# Minibinder mutations against a DUF7768 domain-containing protein

Target, a DUF7768 domain-containing protein from Eubacteriales: MEKAFAYICTAADTAPRLLKRYCRKVYELGYVPICPKLNDGQYLALDNADEKRDFHNIARQKLGRCRMLVVCGKEISNSMSAEIGLAEKRNIICTTLDGLARIKEAGEDNAI

Starting minibinder: MSKKTYKKLRKFEAKNVLMLLIQMGVISKKQAKKLKKIGKKYAKKPGMTFAKLYFFLKEKAKNL

Folding the sequences together gives this model.
Amino acid sequence: MEKAFAYICTAADTAPRLLKRYCRKVYELGYVPICPKLNDGQYLALDNADEKRDFHNIARQKLGRCRMLVVCGKEISNSMSAEIGLAEKRNIICTTLDGLARIKEAGEDNAI
Amino acid sequence: MSKKTYKKLRKFEAKNVLMLLIQMGVISKKQAKKLKKIGKKYAKKPGMTFAKLYFFLKEKAKNL
Repeated sequence: MEKAFAYICTAADTAPRLLKRYCRKVYELGYVPICPKLNDGQYLALDNADEKRDFHNIARQKLGRCRMLVVCGKEISNSMSAEIGLAEKRNIICTTLDGLARIKEAGEDNAI
Repeated sequence: MSKKTYKKLRKFEAKNVLMLLIQMGVISKKQAKKLKKIGKKYAKKPGMTFAKLYFFLKEKAKNL
């Protein structure tokens, strides 16, 4: 059975080490993590205005192909709110990493 | 800023939990429709989290 794509929604300036940690957690939960900052951000020059625009267009395109959006971190920035709004408009599941993790933990301990 | 965004997420929490239950194959779309009102009611309760609401609605679905 194919695993669902999960879009990693984070603050704009989230450190790469933390992005990798979020992706790992989402992978461990059984989803395919989609993190444009760790992928397309490696080959696009984000200090170039055209490539920055393309990065955001690619990120929105990738979100549109995900089954869910996963909010990572404790704060929600304006850019994250825009992505959440788009996901809600397109009926893409909006959830949190903490929420998914607790569902897995409770399922594992559900014997009592 | 962040408080406003969290309120927006909380507003749609019941919808998102039901959609997740459907995606996981736990409930059908028809069951989700029947759970819509009770999901919205319980999402507002103090101390209710995304995960708690998920398991609450999963249990309610058994009685449909």

None of these binders has been made or tested; all structures and binding effects are predictions.

## p.Tyr6Lys/p.Ala51Ser

Modelling places p.Tyr6Lys/p.Ala51Ser far below the current lead, the starting design. Binder Tyr6 originally rests on target Ile76, and binder Ala51 on target Arg102. The mutant has no reliable binding geometry, possibly because both nonpolar contacts receive more polar side chains.

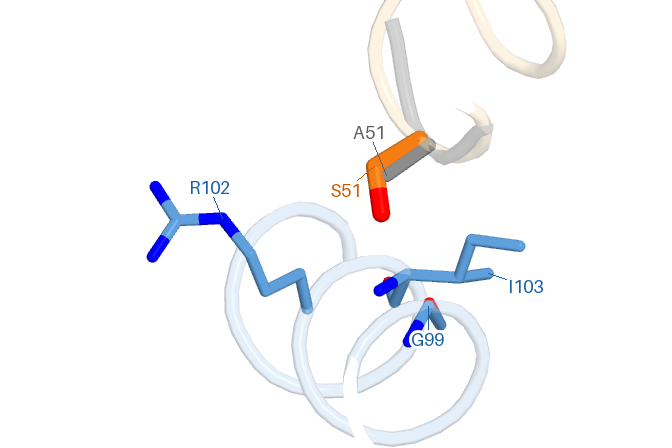
p.Ala51Ser overlaid on the lead's pose, with the old side chain gray, the new one orange, and target Gly99, Arg102 and Ile103 blue. Here and below, any dashes link polar atoms that lie close in one sampled model; only those that persist from model to model count as bonds in the text.

## p.Leu20Gln/p.Gln23Lys

Were the binder to take on p.Leu20Gln/p.Gln23Lys, a large loss of binding would be expected. Its Leu20 grazes a hydrophobic target patch including Met68, Ile93 and Leu100, while its Gln23 lies against target Arg67 and Ile93. The mutant cannot be placed with confidence. An amide probably suits that patch poorly, and lysine may repel the arginine.

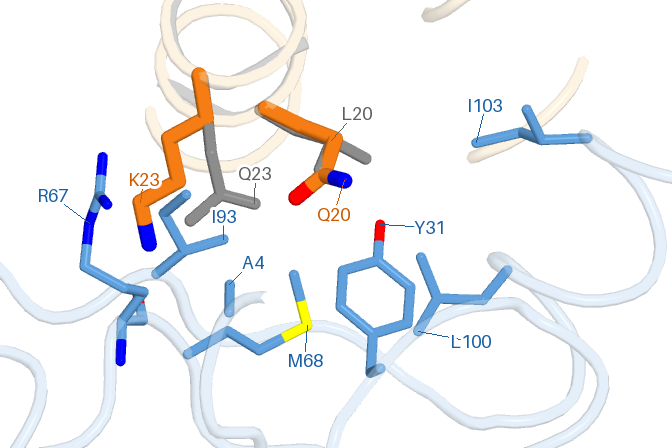
p.Leu20Gln/p.Gln23Lys overlaid on the lead's pose, near target Arg67, Met68, Ile93 and Leu100.

## p.Leu9Tyr/p.Ala51Tyr

Where p.Leu9Tyr/p.Ala51Tyr is made, predicted affinity falls steeply. In the current lead, binder Leu9 meets target Ile84 and binder Ala51 meets target Arg102. No dependable complex emerges for the mutant. Burying a hydroxyl at position 9 or crowding position 51 could each be responsible.

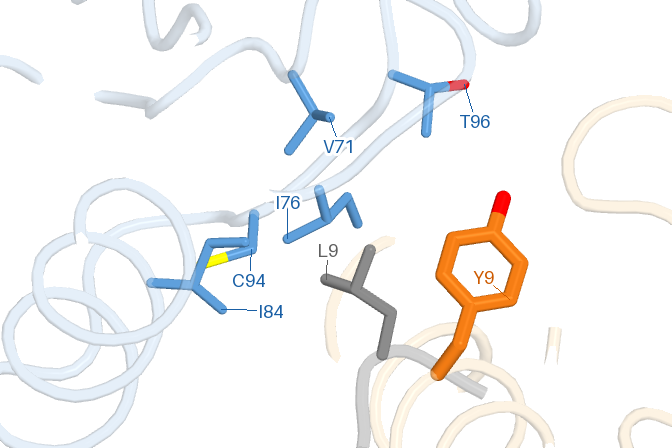
p.Leu9Tyr overlaid on the lead's pose, near target Val71, Ile76 and Ile84.

## p.Gln23Lys/p.Phe55Tyr

p.Gln23Lys/p.Phe55Tyr is expected to render the binder less potent than the current lead. The binder docks differently. Its residue 23 leaves target Arg67 and Ile93 for a salt bridge with Asp98, and its residue 55 leaves target Ile103 and Ala106 for a hydrogen bond to the Ile76 backbone. These polar contacts apparently do not repay the lost packing.

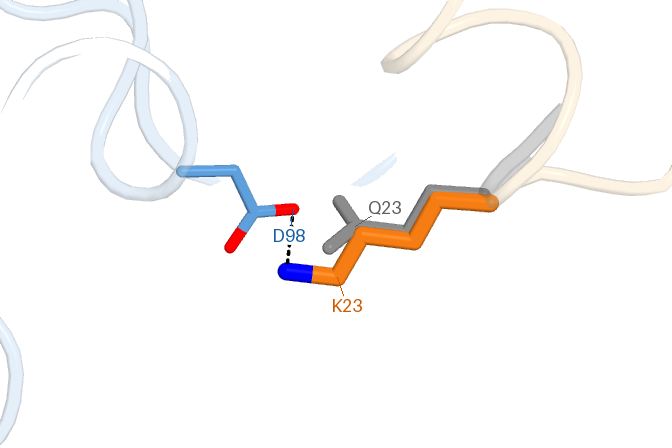
p.Gln23Lys beside target Asp98, with the old binder overlaid on the new pose.

## p.Tyr6Lys/p.Leu9Met/p.Met24Gln/p.Phe50Tyr

p.Tyr6Lys/p.Leu9Met/p.Met24Gln/p.Phe50Tyr renders the modelled binder much less potent. Binder Tyr6 and Leu9 normally cover target Ile76 and Ile84, binder Phe50 covers target Thr95 and Ile103, and binder Met24 only brushes target Tyr31. With several sites altered and no trustworthy mutant complex, the cause is unresolved.

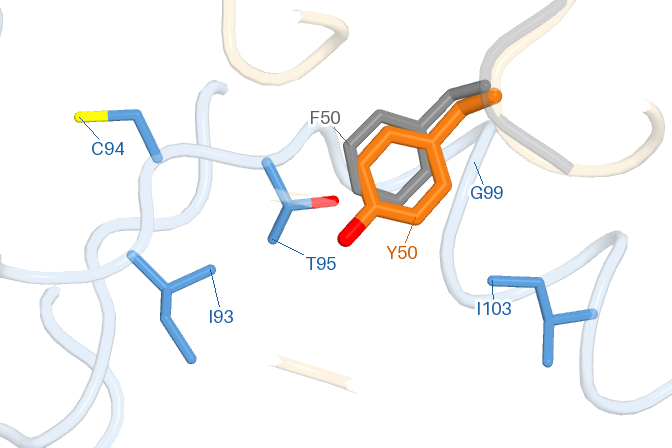
p.Phe50Tyr overlaid on the lead's pose, near target Thr95, Gly99 and Ile103.

## p.Met19Ser/p.Ala51Glu

Prediction puts p.Met19Ser/p.Ala51Glu far below the current lead. The mutant finds no convincing fit. Serine is probably too short to replace binder Met19 against target Asn91 and Ile93. Glutamate at binder position 51 could in principle pair with target Arg102, but no benefit shows in this combination.

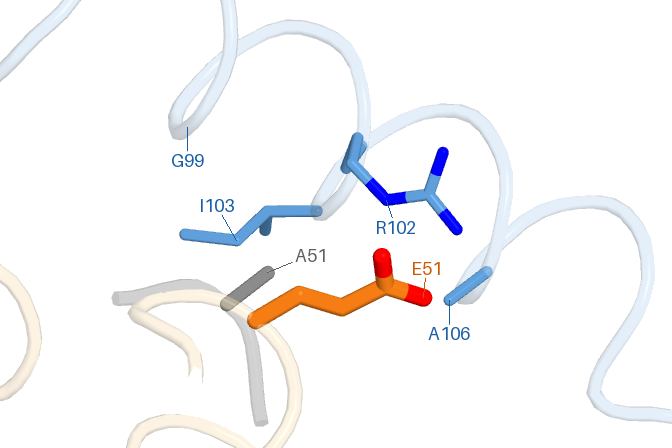
p.Ala51Glu overlaid on the lead's pose, near target Arg102 and Ile103.

## p.Lys3Glu/p.Leu9Phe

Were the binder to adopt p.Lys3Glu/p.Leu9Phe, the predicted result would be improved binding. Whereas binder Leu9 rests only on target Ile84, the new ring also reaches target Val71, Ile76, Cys94 and Thr96. Binder Leu20 additionally settles against target Leu100. Binder residue 3 has no lasting contact before or after, so fuller coverage of this largely nonpolar surface is the likelier explanation. The mutant becomes the current lead.

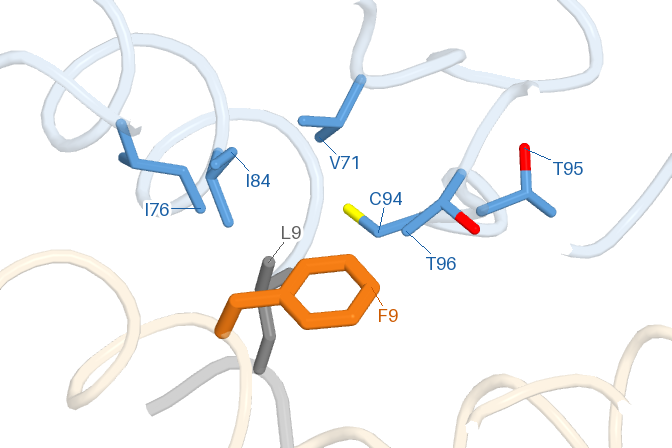
p.Leu9Phe among target Val71, Ile76, Ile84, Cys94 and Thr96.

## p.Lys15Leu/p.Phe55Leu

With p.Lys15Leu/p.Phe55Leu, computed affinity drops sharply. The mutant's placement is uncertain, but leucine can reproduce neither the salt bridge from binder Lys15 to target Glu88 nor its hydrogen bond to target Asn91. It also offers less surface than binder Phe55 to target Ile103 and Ala106. Either loss could matter.

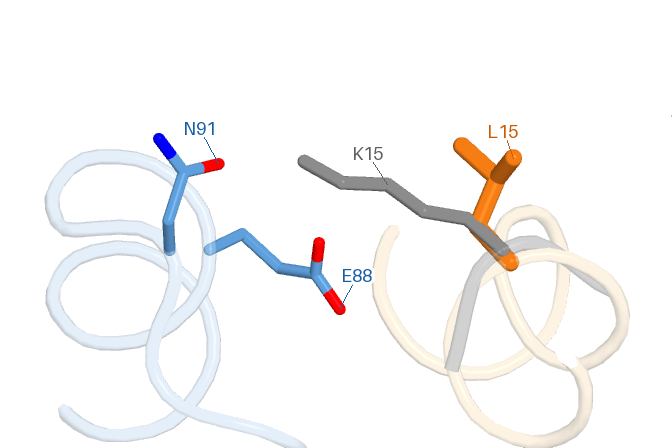
p.Lys15Leu overlaid on the lead's pose, near target Glu88 and Asn91.

## p.Phe50Gln/p.Phe55Tyr

Relative to the current lead, p.Phe50Gln/p.Phe55Tyr is predicted to weaken binding. Binder Gln50 hydrogen-bonds to the target backbone at Cys94 and Thr96, and binder Tyr55 does so at Ile103. However, position 50 stops covering target Gly99 and Ile103, binder Asn16 loses its bond to target Glu88, and binder Leu20 leaves target Leu100. The new bonds, which must compete with water, seem insufficient compensation.

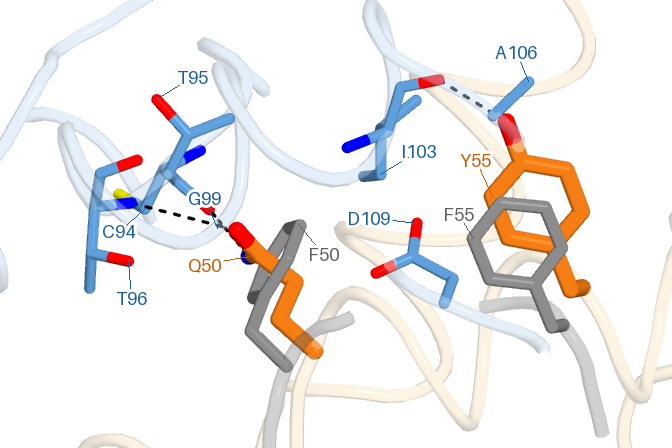
p.Phe50Gln/p.Phe55Tyr with target Cys94, Thr96, Ile103 and Ala106.

## p.Thr5Ile/p.Phe55Lys

p.Thr5Ile/p.Phe55Lys makes the binder far less potent in the prediction. Binder Thr5 ordinarily touches target Ile76, and binder Phe55 covers target Ile103 and Ala106. No credible complex results. Placing a charge on that nonpolar helix face is a plausible cause, although the mutations are not separated.

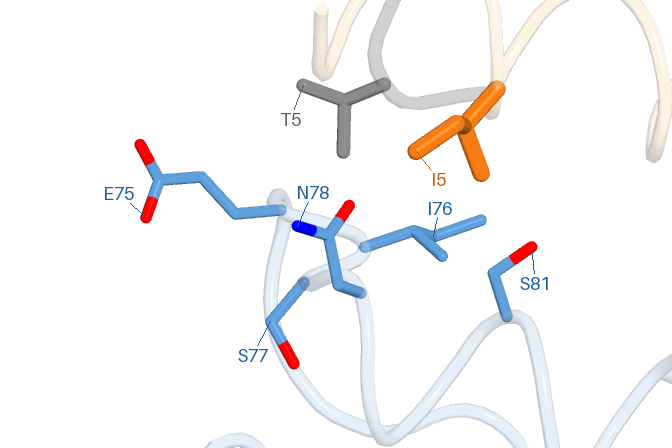
p.Thr5Ile near target Ile76, Asn78 and Ser81.

## p.Met19His/p.Val26Gly/p.Tyr54Leu/p.Phe55Met

Modelling ranks p.Met19His/p.Val26Gly/p.Tyr54Leu/p.Phe55Met far beneath the current lead. The binder gives up both neighbouring rings over target Ile103, including the tyrosine that hydrogen-bonds to target Glu108, and the methionine on target Asn91 and Ile93. Binder Val26 hardly reaches the target. Lost packing may explain why the mutant has no well-defined placement.

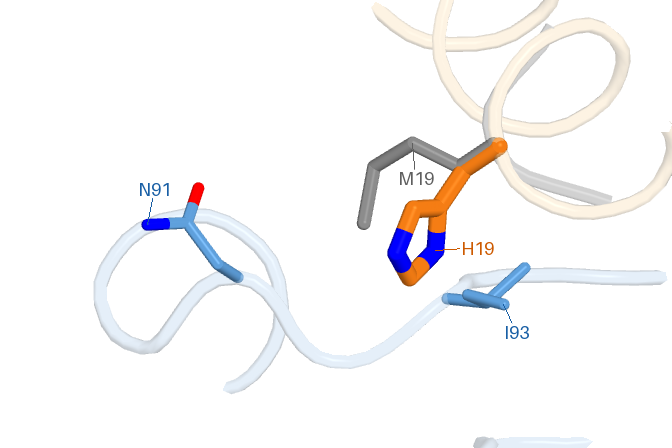
p.Met19His overlaid on the lead's pose, near target Asn91 and Ile93.

## p.Lys11Pro/p.Asn16Ser/p.Leu20Phe/p.Asn63Glu

Should the binder acquire p.Lys11Pro/p.Asn16Ser/p.Leu20Phe/p.Asn63Glu, stronger binding is expected. Binder Pro11 sits on target Val71, Ile76 and Thr96, where lysine makes no stable contact. Binder Phe20 extends beyond target Leu100 to Met68, Ile93 and Ile103. Binder Ser16 keeps the hydrogen bond to the target Cys94 backbone but not the one to Glu88, and binder residue 63 stays uninvolved.

The added hydrophobic packing appears to outweigh two costs at target Glu88: binder Lys15 loses its salt bridge, and binder Glu13 brings a like charge close. All four mutations enter the current lead and share the credit.

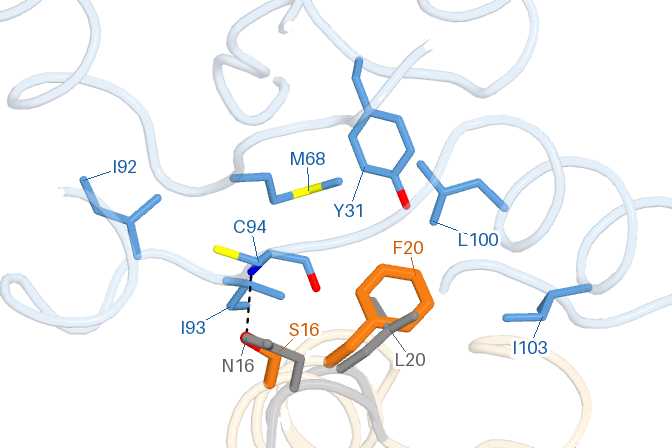
p.Asn16Ser/p.Leu20Phe with target Met68, Ile93, Cys94, Leu100 and Ile103.

## p.Lys4Leu/p.Phe50Tyr

Where p.Lys4Leu/p.Phe50Tyr is introduced, modelled affinity plunges. Binder Lys4 only skims target Glu75, whereas binder Phe50 lies against target Thr95, Gly99 and Ile103. The added hydroxyl is therefore the stronger suspect, though there is no reliable mutant complex to confirm it.

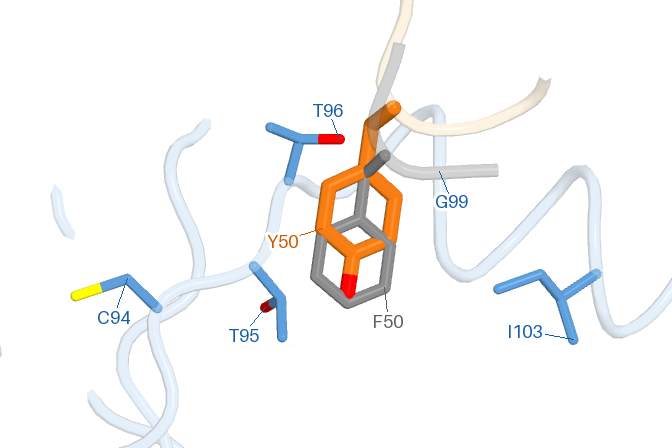
p.Phe50Tyr overlaid on the lead's pose, near target Cys94, Thr95 and Gly99.

## p.Lys15Tyr/p.Met19Tyr/p.Gln23Tyr/p.Lys58Ser

p.Lys15Tyr/p.Met19Tyr/p.Gln23Tyr/p.Lys58Ser is expected to leave the binder far less potent than the current lead. Tyrosines on successive turns of its first helix may crowd target Asn91, Ile93 and Arg67, which the original side chains touch. The salt bridge from binder Lys58 to target Glu108 is also removed, and the mutant lacks a clear binding mode.

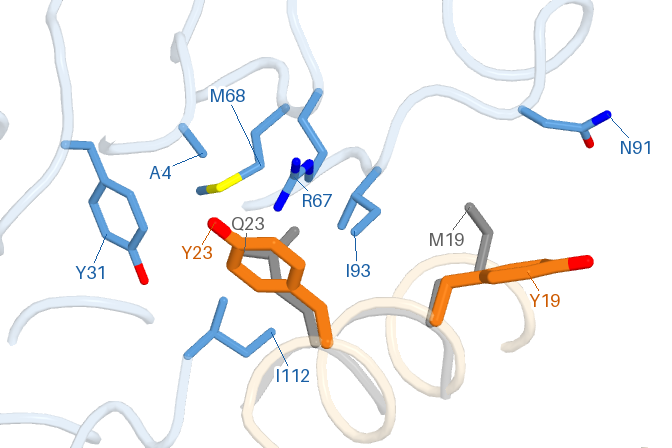
p.Met19Tyr/p.Gln23Tyr overlaid on the lead's pose, near target Arg67, Asn91 and Ile93.

## p.Glu3Gln/p.Phe20Leu/p.Gln23Ala/p.Lys58Arg

p.Glu3Gln/p.Phe20Leu/p.Gln23Ala/p.Lys58Arg renders predicted binding much weaker. In the current lead, binder Glu3 now hydrogen-bonds to target Ser77 and Ser79, and binder Lys58 pairs with target Glu108. Their replacements could retain such chemistry, so suspicion falls on shrinking binder residues 20 and 23 around target Ile93. The mutant's own contacts cannot be established.

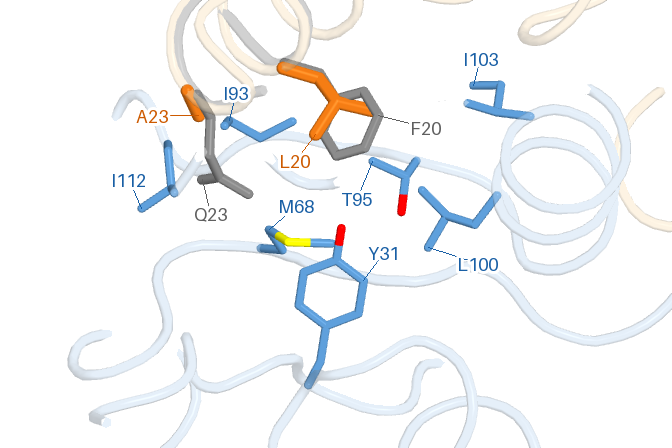
p.Phe20Leu/p.Gln23Ala overlaid on the lead's pose, near target Met68, Ile93 and Leu100.

## p.Tyr6Arg/p.Met19Glu

Computation places p.Tyr6Arg/p.Met19Glu far behind the current lead. Binder Tyr6 now only brushes target Asn78, while binder Met19 still covers target Asn91 and Ile93. The mutant does not dock convincingly, perhaps because burying a carboxylate against isoleucine is costly.

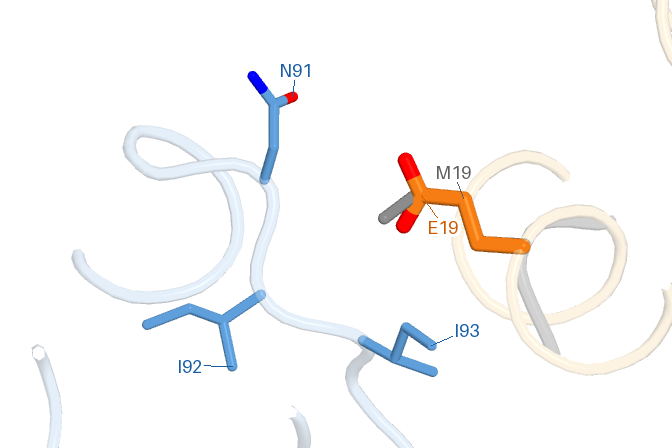
p.Met19Glu overlaid on the lead's pose, near target Asn91 and Ile93.

## p.Tyr6Phe/p.Phe50Tyr

Were the binder to carry p.Tyr6Phe/p.Phe50Tyr, a major loss of binding would be predicted. Binder Tyr50 gains a hydrogen bond to the target Cys94 backbone, but both it and binder Ala51 lose target Gly99. Binder Ser16 also leaves target Ile93, and binder Phe6 has no persistent contact. The hydroxyl may disturb a close fit, though these modest shifts do not fully explain so large a drop.

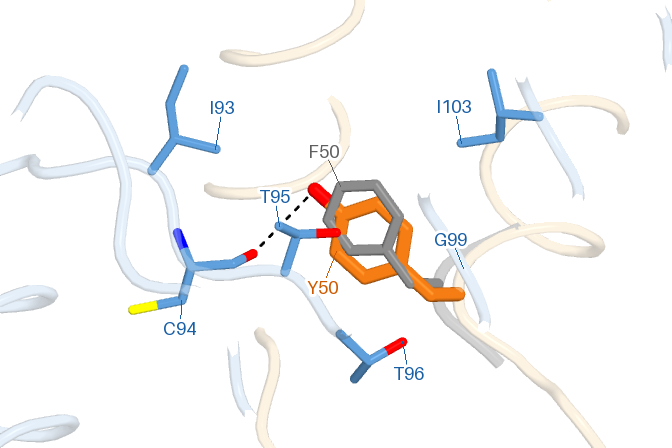
p.Phe50Tyr with target Cys94, Thr95, Gly99 and Ile103.

## p.Ile22Leu/p.Phe50Leu

With p.Ile22Leu/p.Phe50Leu in place, expected affinity falls a long way. Binder Ile22 has no regular target partner, which suggests that leucine cannot match the reach of binder Phe50 across target Thr95, Gly99 and Ile103. The mutant complex is too uncertain to check this.

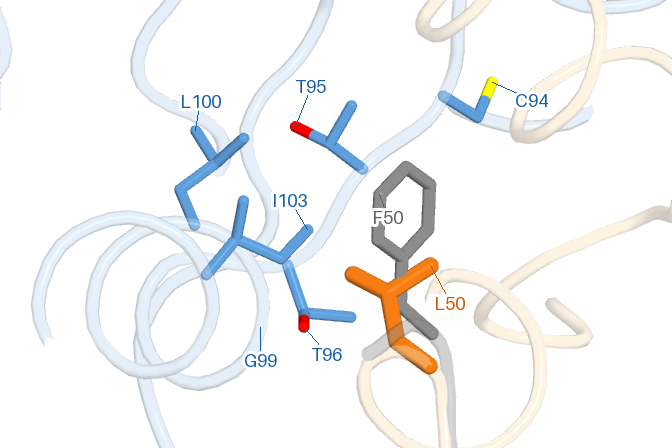
p.Phe50Leu overlaid on the lead's pose, near target Thr95, Gly99 and Ile103.

## p.Glu13Ser/p.Met24Gln

p.Glu13Ser/p.Met24Gln is predicted to render the binder more potent than the current lead. Binder Ser13 hydrogen-bonds to target Glu88, replacing a close approach of two negative charges. Binder residue 24 gives up packing on target Glu108, Asp109 and Asn110 and merely grazes Tyr31. Binder Pro11 and Phe20 lose target Thr96 and Ile103, respectively, and binder Tyr54 loses its bond to target Glu108. Relief of the repulsion probably outweighs these losses, and both mutations are kept.

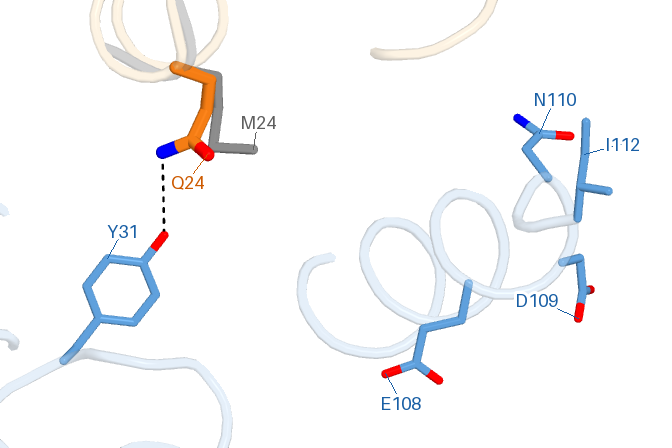
p.Met24Gln with target Tyr31, Glu108, Asp109 and Asn110.

## p.Lys3Glu/p.Leu9Phe/p.Lys11Pro/p.Glu13Ser/p.Asn16Ser/p.Leu20Phe/p.Met24Gln/p.Asn63Glu

These retained mutations give the best design overall, with a confidently modelled interface and far better predicted binding than the start.

Final sequence: MSEKTYKKFRPFSAKSVLMFLIQQGVISKKQAKKLKKIGKKYAKKPGMTFAKLYFFLKEKAKEL

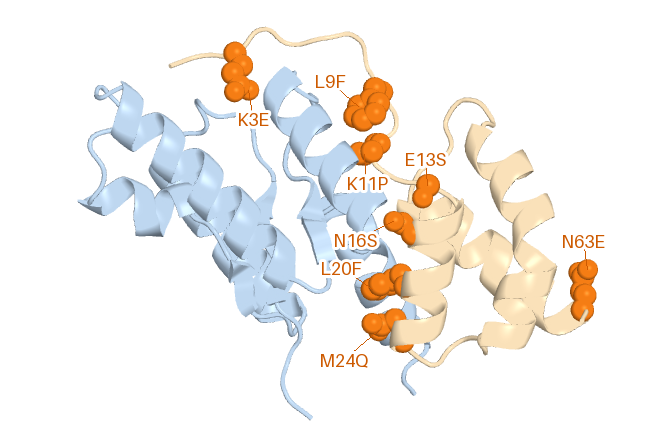
The final complex, with the target pale blue, the binder pale orange and the mutated side chains as orange spheres.

The predictions favor broad hydrophobic coverage of three target areas. In the binder's opening loop, Phe9 and Pro11 cover target Val71, Ile76 and Ile84. On its first helix, Met19, Phe20 and Gln23 surround target Ile93, with the ring also reaching target Leu100. On its third helix, Phe50, Tyr54 and Phe55 gather on target Ile103, while the small binder Ala51 fits against target Gly99 and Arg102.

The favored polar contacts come from binder Ser13 to target Glu88, binder Lys15 to target Asn91, and binder Ser16 to the target Cys94 backbone.

Because every mutant combines mutations, preferences at single positions remain inferences. The predictions argue against a negative charge at binder position 13, a smaller side chain at 20, a larger one at 51, and polar or charged replacements for Met19. They also favor keeping phenylalanine at 50 and 55, even where a substitute offers a new hydrogen bond.